# Substitutions in a minibinder designed against ribosomal protein uL5

The target was large ribosomal subunit protein uL5.

Target sequence: MKEAEMKANPMREILIDKVVINIGVGESGERHKKAYELLEQLTGQKPAITYAEKTIKNFGIRRGEAIGVKVTLRGEKAVKFLKDALSVKEFRLSRRQVGNGEFSFGIAEHIDLPGVSYDPDVGIFGMDVCVSLRRRGYRVARRRRARAKVGKDHRITKEETIEFLKSLGVEVA

Starting 81-residue binder: MSKKEEKLEIYDKLMKLILRALKIFSKEFKKFYDAISKFRNSPKGRKIIIEAVRIYKKIKKRLVKLYKIVEKAKKEAEKED

Predicted structure:
């Protein structure tokens, strides 16, 4: 069998749905503004503000306080950013970082990204990169379904996610 | 001009030079990186990319560290009599 050479179309059917980039600042104020500006500069897209879910008195964080920023990339922007980010991770992820149709990893310093310069006024931020996958969709099959089981076949398993990563040259240990 | 003022001017000049070096290096590395990224679909190409990015990270980390060392020295000199 030629599974490695002539793989059936399932791998071509798995696509990147989105790439979510999150910078957790843990405080509002000037540093939060810098993180917002940085993420907009890195992605070319306005970030959303993330808020504290509860008051954390030990860190002076109040519920509803702006403590982070995130951006959701789709399409070509998502693919391009992911490829650069995987290069920073040396094309290696652990199995713990891979789920069913999703995977995530951290970039410790934003200046590790190719072409990103150090600015002492901004400092250094880490970020979390979360990737969601989707299948092309089999709505025709679902509309004609004689069995309720068709829905389960559209889910992307952890094993399929690992195979998708391998197709990108990523080693999953 | 006093010795203190001369020392502070030297530190300022060094800090500016380090930031310029960081900017130039990041820009030129991007050109090299974009060129080698065309080969990411092969194991040999990925190995080249990995090593290039490792070198990039090491050089930037050392330059940022040097910047911070000079910055700290300047702040200490500002407090001297």
């Amino acid at each position: 069998m030629k599974e490695a050479e002539m793989k059936a179309n399932p791998m071509r059917e798995i696509l990147i749905d989105k790439v979510v980039i999150n910078i957790g600042v843990g405080e509002s104020g000037e540093r939060h503004k810098k993180a917002y500006e940085l993420l907009e500069q890195l992605t070319g897209q306005k970030p959303a503000i993330t808020y504290a879910e509860k008051t954390i008195k030990n860190f002076g964080i109040r519920r509803g306080e702006a403590i982070g920023v995130k951006v959701t990339l789709r399409g070509e922007k998502a693919v391009k950013f992911l490829k650069d980010a995987l290069s920073v991770k040396e094309f290696r992820l652990s199995r713990r970082q891979v789920g069913n149709g999703e995977f995530s990893f951290g970039i410790a310093e934003h200046i590790d990204l190719p072409g990103v310069s150090y600015d002492p006024d901004v400092g250094i931020f880490g970020m979390d990169v979360c990737v969601s996958l989707r299948r092309r969709g089999y709505r025709v099959a679902r509309r004609r379904r004689a069995r309720a089981k068709v829905g389960k076949d559209h889910r992307i398993t952890k094993e399929e996610t690992i195979e998708f990563l391998k197709s990108l040259g990523v080693e999953v240990a | 001009m006093s010795k203190k003022e001369e020392k502070l001017e030297i530190y300022d000049k060094l800090m500016k030079l380090i930031l310029r070096a960081l900017k130039i290096f990041s820009k030129e590395f991007k050109k090299f990186y974009d060129a080698i990224s065309k080969f990411r679909n092969s194991p040999k190409g990925r190995k080249i990319i990995i090593e290039a990015v490792r070198i990039y990270k090491k050089i930037k980390k050392r330059l940022v560290k040097l910047y911070k060392i000079v910055e700290k020295a300047k702040k200490e000199a500002e407090k001297e009599d």

All structures and outcomes described here were computed, and no affinity was measured.

## 1. S26V/R40K

Swapping in S26V/R40K left a much weaker predicted binder than the starting design, which remained the current lead. In helix 1, valine lost the contacts S26 had made with target G115 and S117. In the loop, R40 had hydrogen-bonded to the target K83 backbone, whereas lysine only grazed target P120.

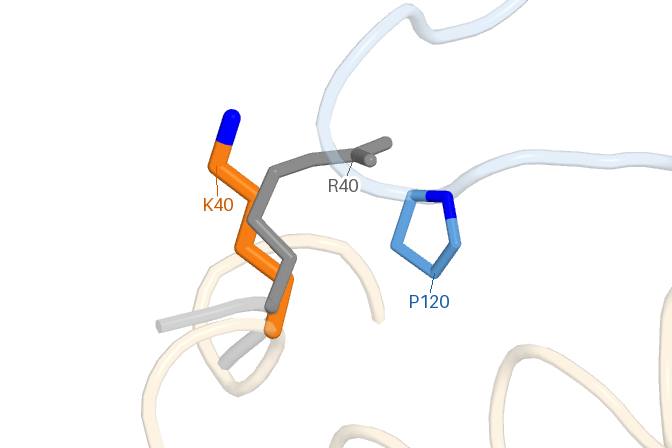
R40K near target P120, with the old binder superposed on the new pose, the old side chain gray, the new one orange and target residues blue. Here and below, any dashes link polar atoms that lie close in one sampled model; some don't hold up in repeat predictions, and the text doesn't count them.

## 2. F29Y/K60A

F29Y/K60A made predicted binding much weaker. Tyrosine preserved the contact between helix 1 and target P114. In helix 2, however, K60 had donated hydrogen bonds to the backbone of target I111 and V116, which alanine's methyl group cannot do.

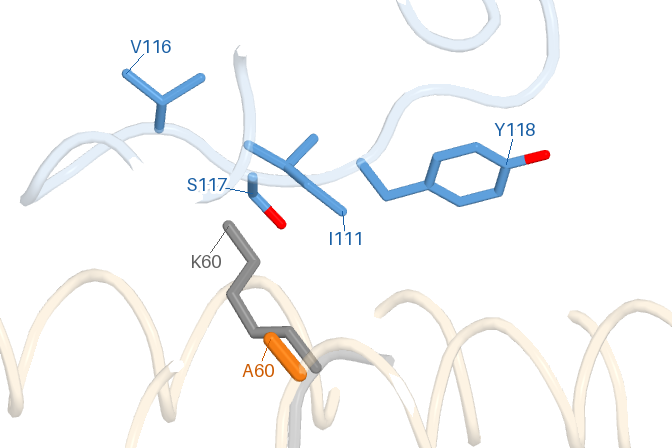
K60A with target I111, V116, S117 and Y118.

## 3. F29E/K57H

The F29E/K57H variant was expected to bind far less tightly than the current lead. F29 had rested against target P114, while K57 in helix 2 had hydrogen-bonded to the target V88 backbone and touched D112. No reliable binding geometry emerged, so the new contacts were unknown.

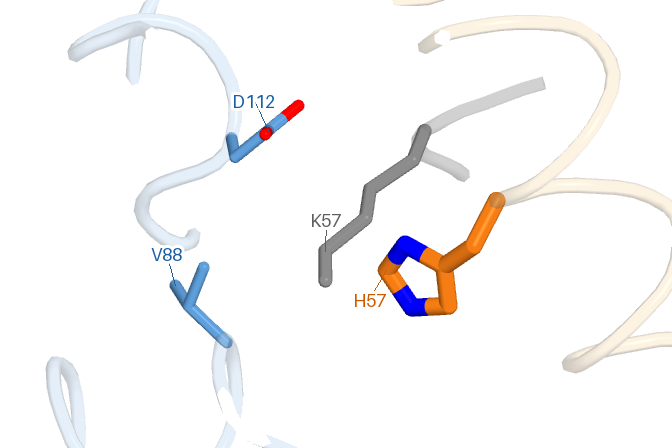
K57H with target V88 and D112.

## 4. F29Q/K57E

Introducing F29Q/K57E gave a much weaker predicted binder, again without a dependable placement. Glutamine removed the aromatic ring beside target P114. Glutamate could not donate lysine's hydrogen bond to target V88 and might have been repelled by nearby D112.

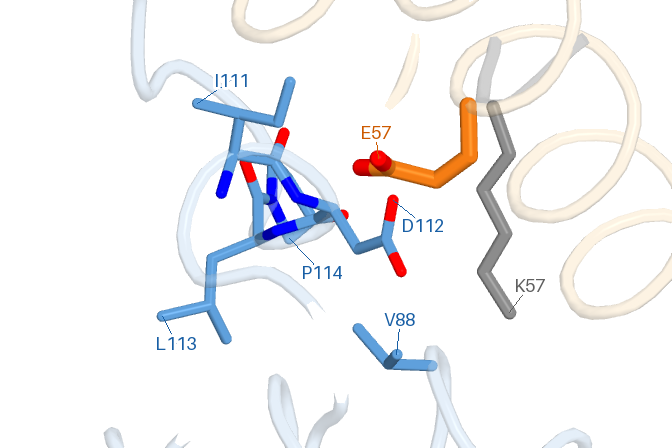
K57E superposed on the earlier design's pose, with target V88 and I111 through P114.

## 5. R40K/K60A

R40K/K60A weakened modelled binding greatly. K40 still touched target K83 but lacked arginine's backbone hydrogen bond and brought like charges together. A60 again lost the bonds to target I111 and V116. Binder K61 gained a salt bridge to target D112, but binder R46 and I49 lost contact with target F91.

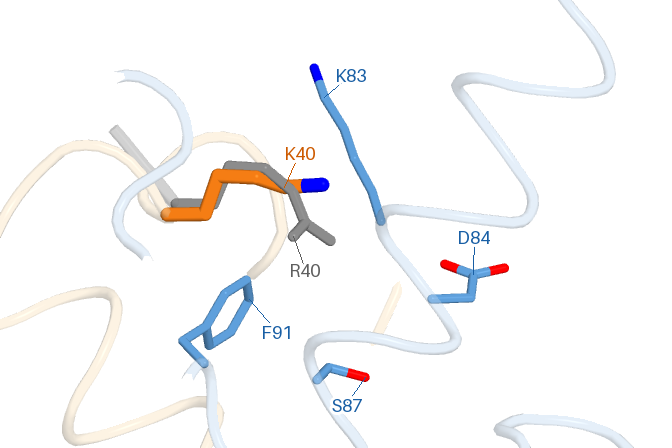
R40K with target K83, D84, S87 and F91.

## 6. L22M/Y56L

The L22M/Y56L candidate was predicted to bind less tightly than the current lead. Methionine in helix 1 kept leucine's contact with target Y118. In helix 2, Y56 had lain along a target loop, hydrogen-bonding to the backbone of I111, L113, G115 and V116. Leucine, lacking a side-chain donor, merely brushed target D112 and P114.

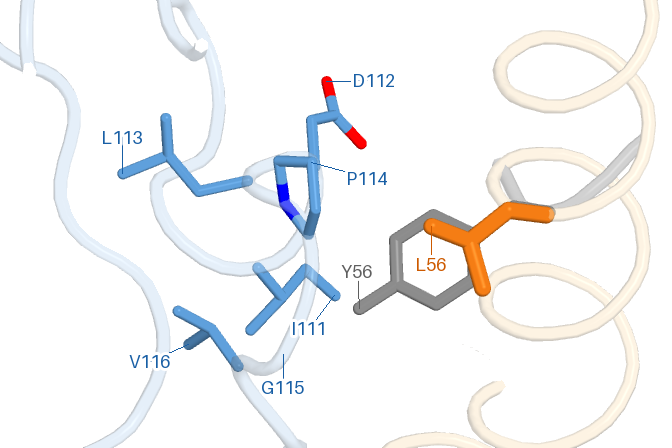
Y56L with target I111 through V116.

## 7. Y33R/K60L

Swapping in Y33R/K60L left a far weaker predicted binder whose position on the target was uncertain. Y33 in helix 1 had hydrogen-bonded to target D84 and S87 and touched P114. The pair removed both this ring and the K60 amine that had engaged the target backbone.

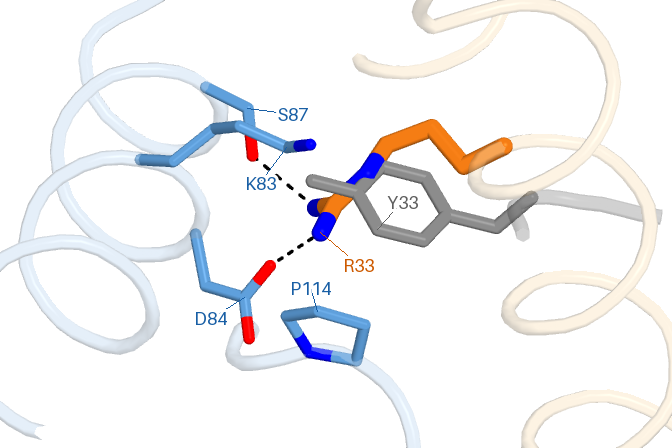
Y33R with target K83, D84, S87 and P114.

## 8. L22D/K57R

L22D/K57R made predicted binding stronger, and this candidate became the current lead. Aspartate traded leucine's nonpolar contact with target Y118 for a hydrogen bond to its backbone. Arginine kept the bond to the target V88 backbone and added a salt bridge to D112, plausibly because its broad guanidinium group could serve both. Either substitution could have supplied the gain.

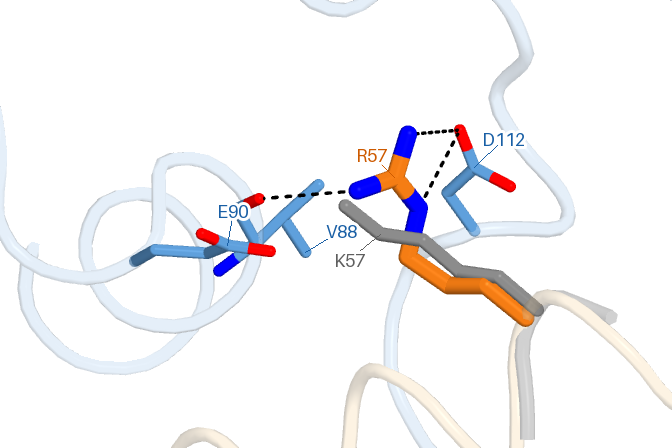
K57R with target V88, E90 and D112.

## 9. F29V/R40K

The F29V/R40K variant was expected to bind less tightly than the current lead. The smaller valine lost contact with target P114, and K40 left target K83 and only skimmed L168. Binder Y33 also lost its hydrogen bonds to target D84 and S87, though it gained one to the K83 backbone.

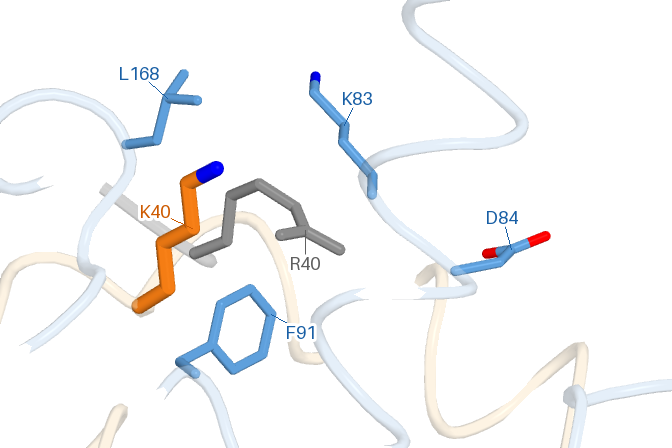
R40K with target K83, D84, F91 and L168.

## 10. Y33N/K60G

Introducing Y33N/K60G produced a weaker predicted binder. Asparagine kept the hydrogen bond to target D84 and the contact with P114, but covered less of the target helix and lost S87. Glycine gave up the bond from K60 to the target V116 backbone and may also have destabilized helix 2.

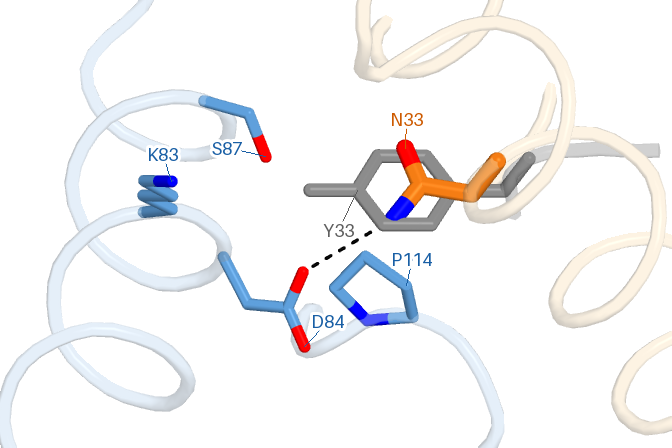
Y33N with target K83, D84, S87 and P114.

## 11. D34N/K60N

D34N/K60N weakened predicted binding. Neither side chain at position 34 in helix 1 made steady target contact. N60 kept the hydrogen bond to the target V116 backbone and added one to I111, so these bonds did not explain the decline. Lysine's charge or length may have mattered, and binder L19, K30 and Y33 also lost contacts.

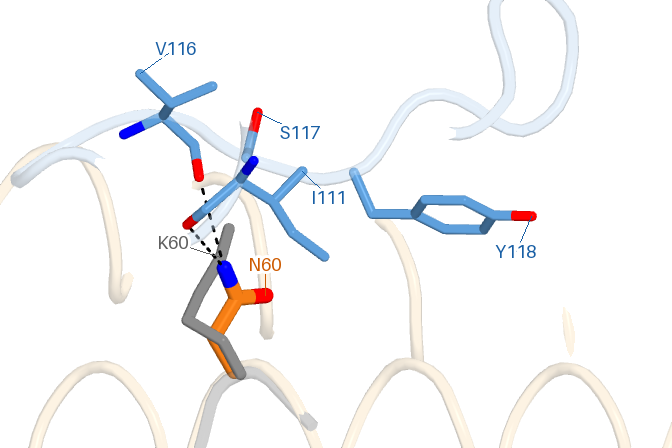
K60N with target I111, V116, S117 and Y118.

## 12. I49T/Y56R

The I49T/Y56R candidate was predicted to bind about as tightly as the current lead and was not carried forward. Threonine in helix 2 retained only a trace of isoleucine's contact with target F91. R56 lost tyrosine's packing but hydrogen-bonded to the backbone of target I111, D112, L113 and V116. Compared with leucine earlier, this suggested that the loop favored a long hydrogen-bond donor.

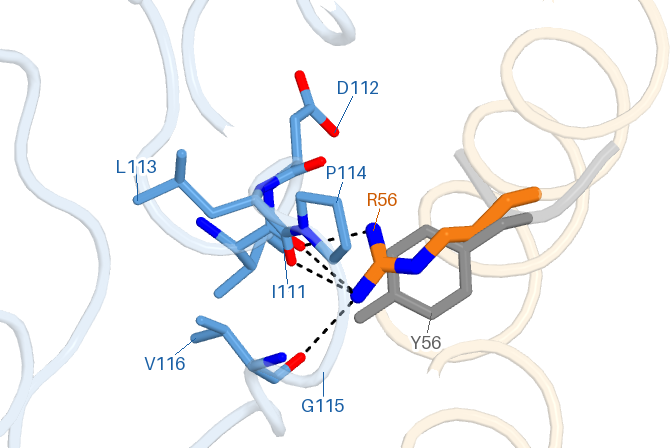
Y56R with target I111 through V116.

## 13. I50A/R57Y

Swapping in I50A/R57Y left a much weaker predicted binder. Shortening I50 in helix 2 removed its contacts with target E90 and F91. Y57 still touched target D112, but the neutral ring formed neither the salt bridge nor the hydrogen bond to target V88.

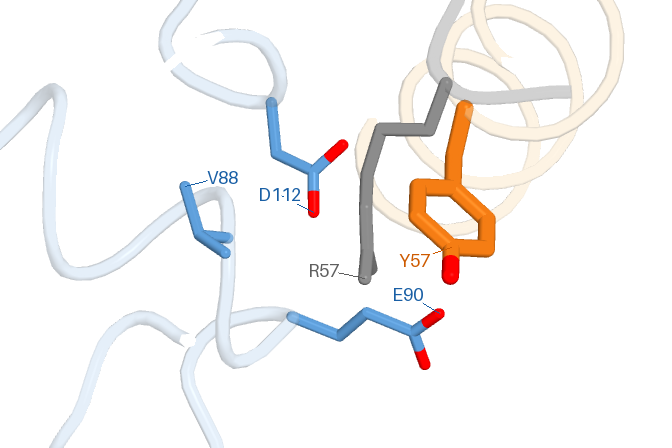
R57Y with target V88, E90 and D112.

## 14. Y33F/R40L

Y33F/R40L made predicted binding stronger, and this candidate became the current lead. Without the hydroxyl, F33 lost the hydrogen bonds to target D84 and S87, yet still touched both and P114 while extending to K83 and F91. Leucine exchanged arginine's contact with target K83 for contacts with F91 and G169. Nonpolar burial around target F91 and removal of a positive charge near K83 may both have helped, although the substitutions were not separated.

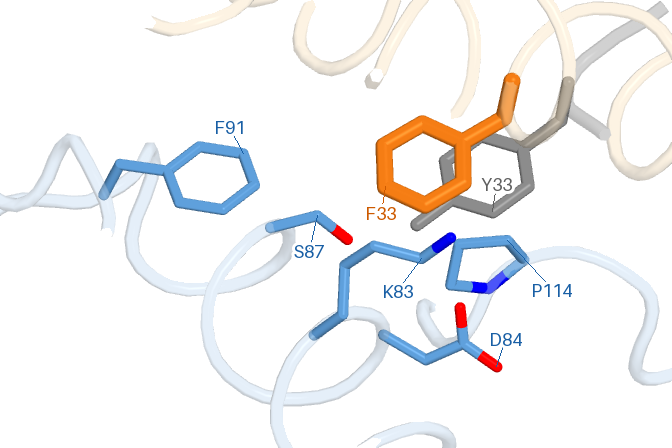
Y33F with target K83, D84, S87, F91 and P114.

## 15. R46K/K68M

The R46K/K68M variant was expected to bind about as tightly as the current lead and was not adopted. In helix 2, K46 kept arginine's hydrogen bond to the target G169 backbone but lost the bond to F91 and the salt bridge to E171, with little apparent cost. Farther along that helix, both lysine and methionine at position 68 only grazed target Y118.

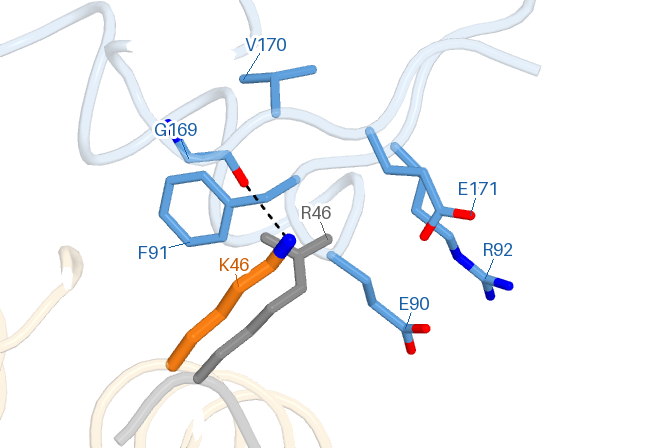
R46K with target E90 through R92 and G169 through E171.

## Final design and target preferences

The best design was candidate 14, carrying L22D/Y33F/R40L/K57R. It was predicted to bind far better than the starting design, with a confidently modelled interface.

Final sequence: MSKKEEKLEIYDKLMKLILRADKIFSKEFKKFFDAISKFLNSPKGRKIIIEAVRIYRKIKKRLVKLYKIVEKAKKEAEKED

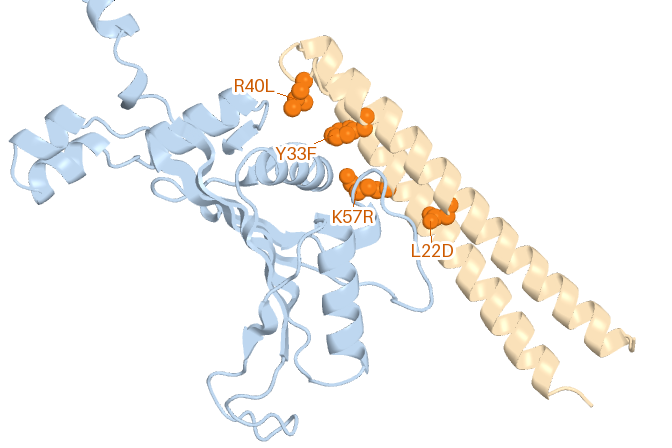
The final complex, with the target pale blue, the binder pale orange and side chains that differ from the start as orange spheres.

Because substitutions came in pairs, preferences at single positions remained inferences. The predictions favored nonpolar binder side chains around target F91 and P114, supplied by F29, F33 and L40, with I50 beside target E90. At the target's I111–V116 loop, they favored long hydrogen-bond donors: tyrosine or arginine at binder position 56 and lysine at 60. Position 57 suited a long positive side chain, with arginine bonding to the target V88 backbone and, in the final model, pairing with E90. Binder D22 bonded to the target Y118 backbone, while binder L19, V64 and Y67 lay against that residue. Binder positions 46, 49 and 68 appeared more tolerant.

The predictions argued against lysine at binder position 40, valine at 26, arginine or asparagine at 33, leucine at 56, and histidine, glutamate or tyrosine at 57. Every candidate that replaced binder F29 or K60 also had weaker predicted binding, even when the replacement preserved the local contact.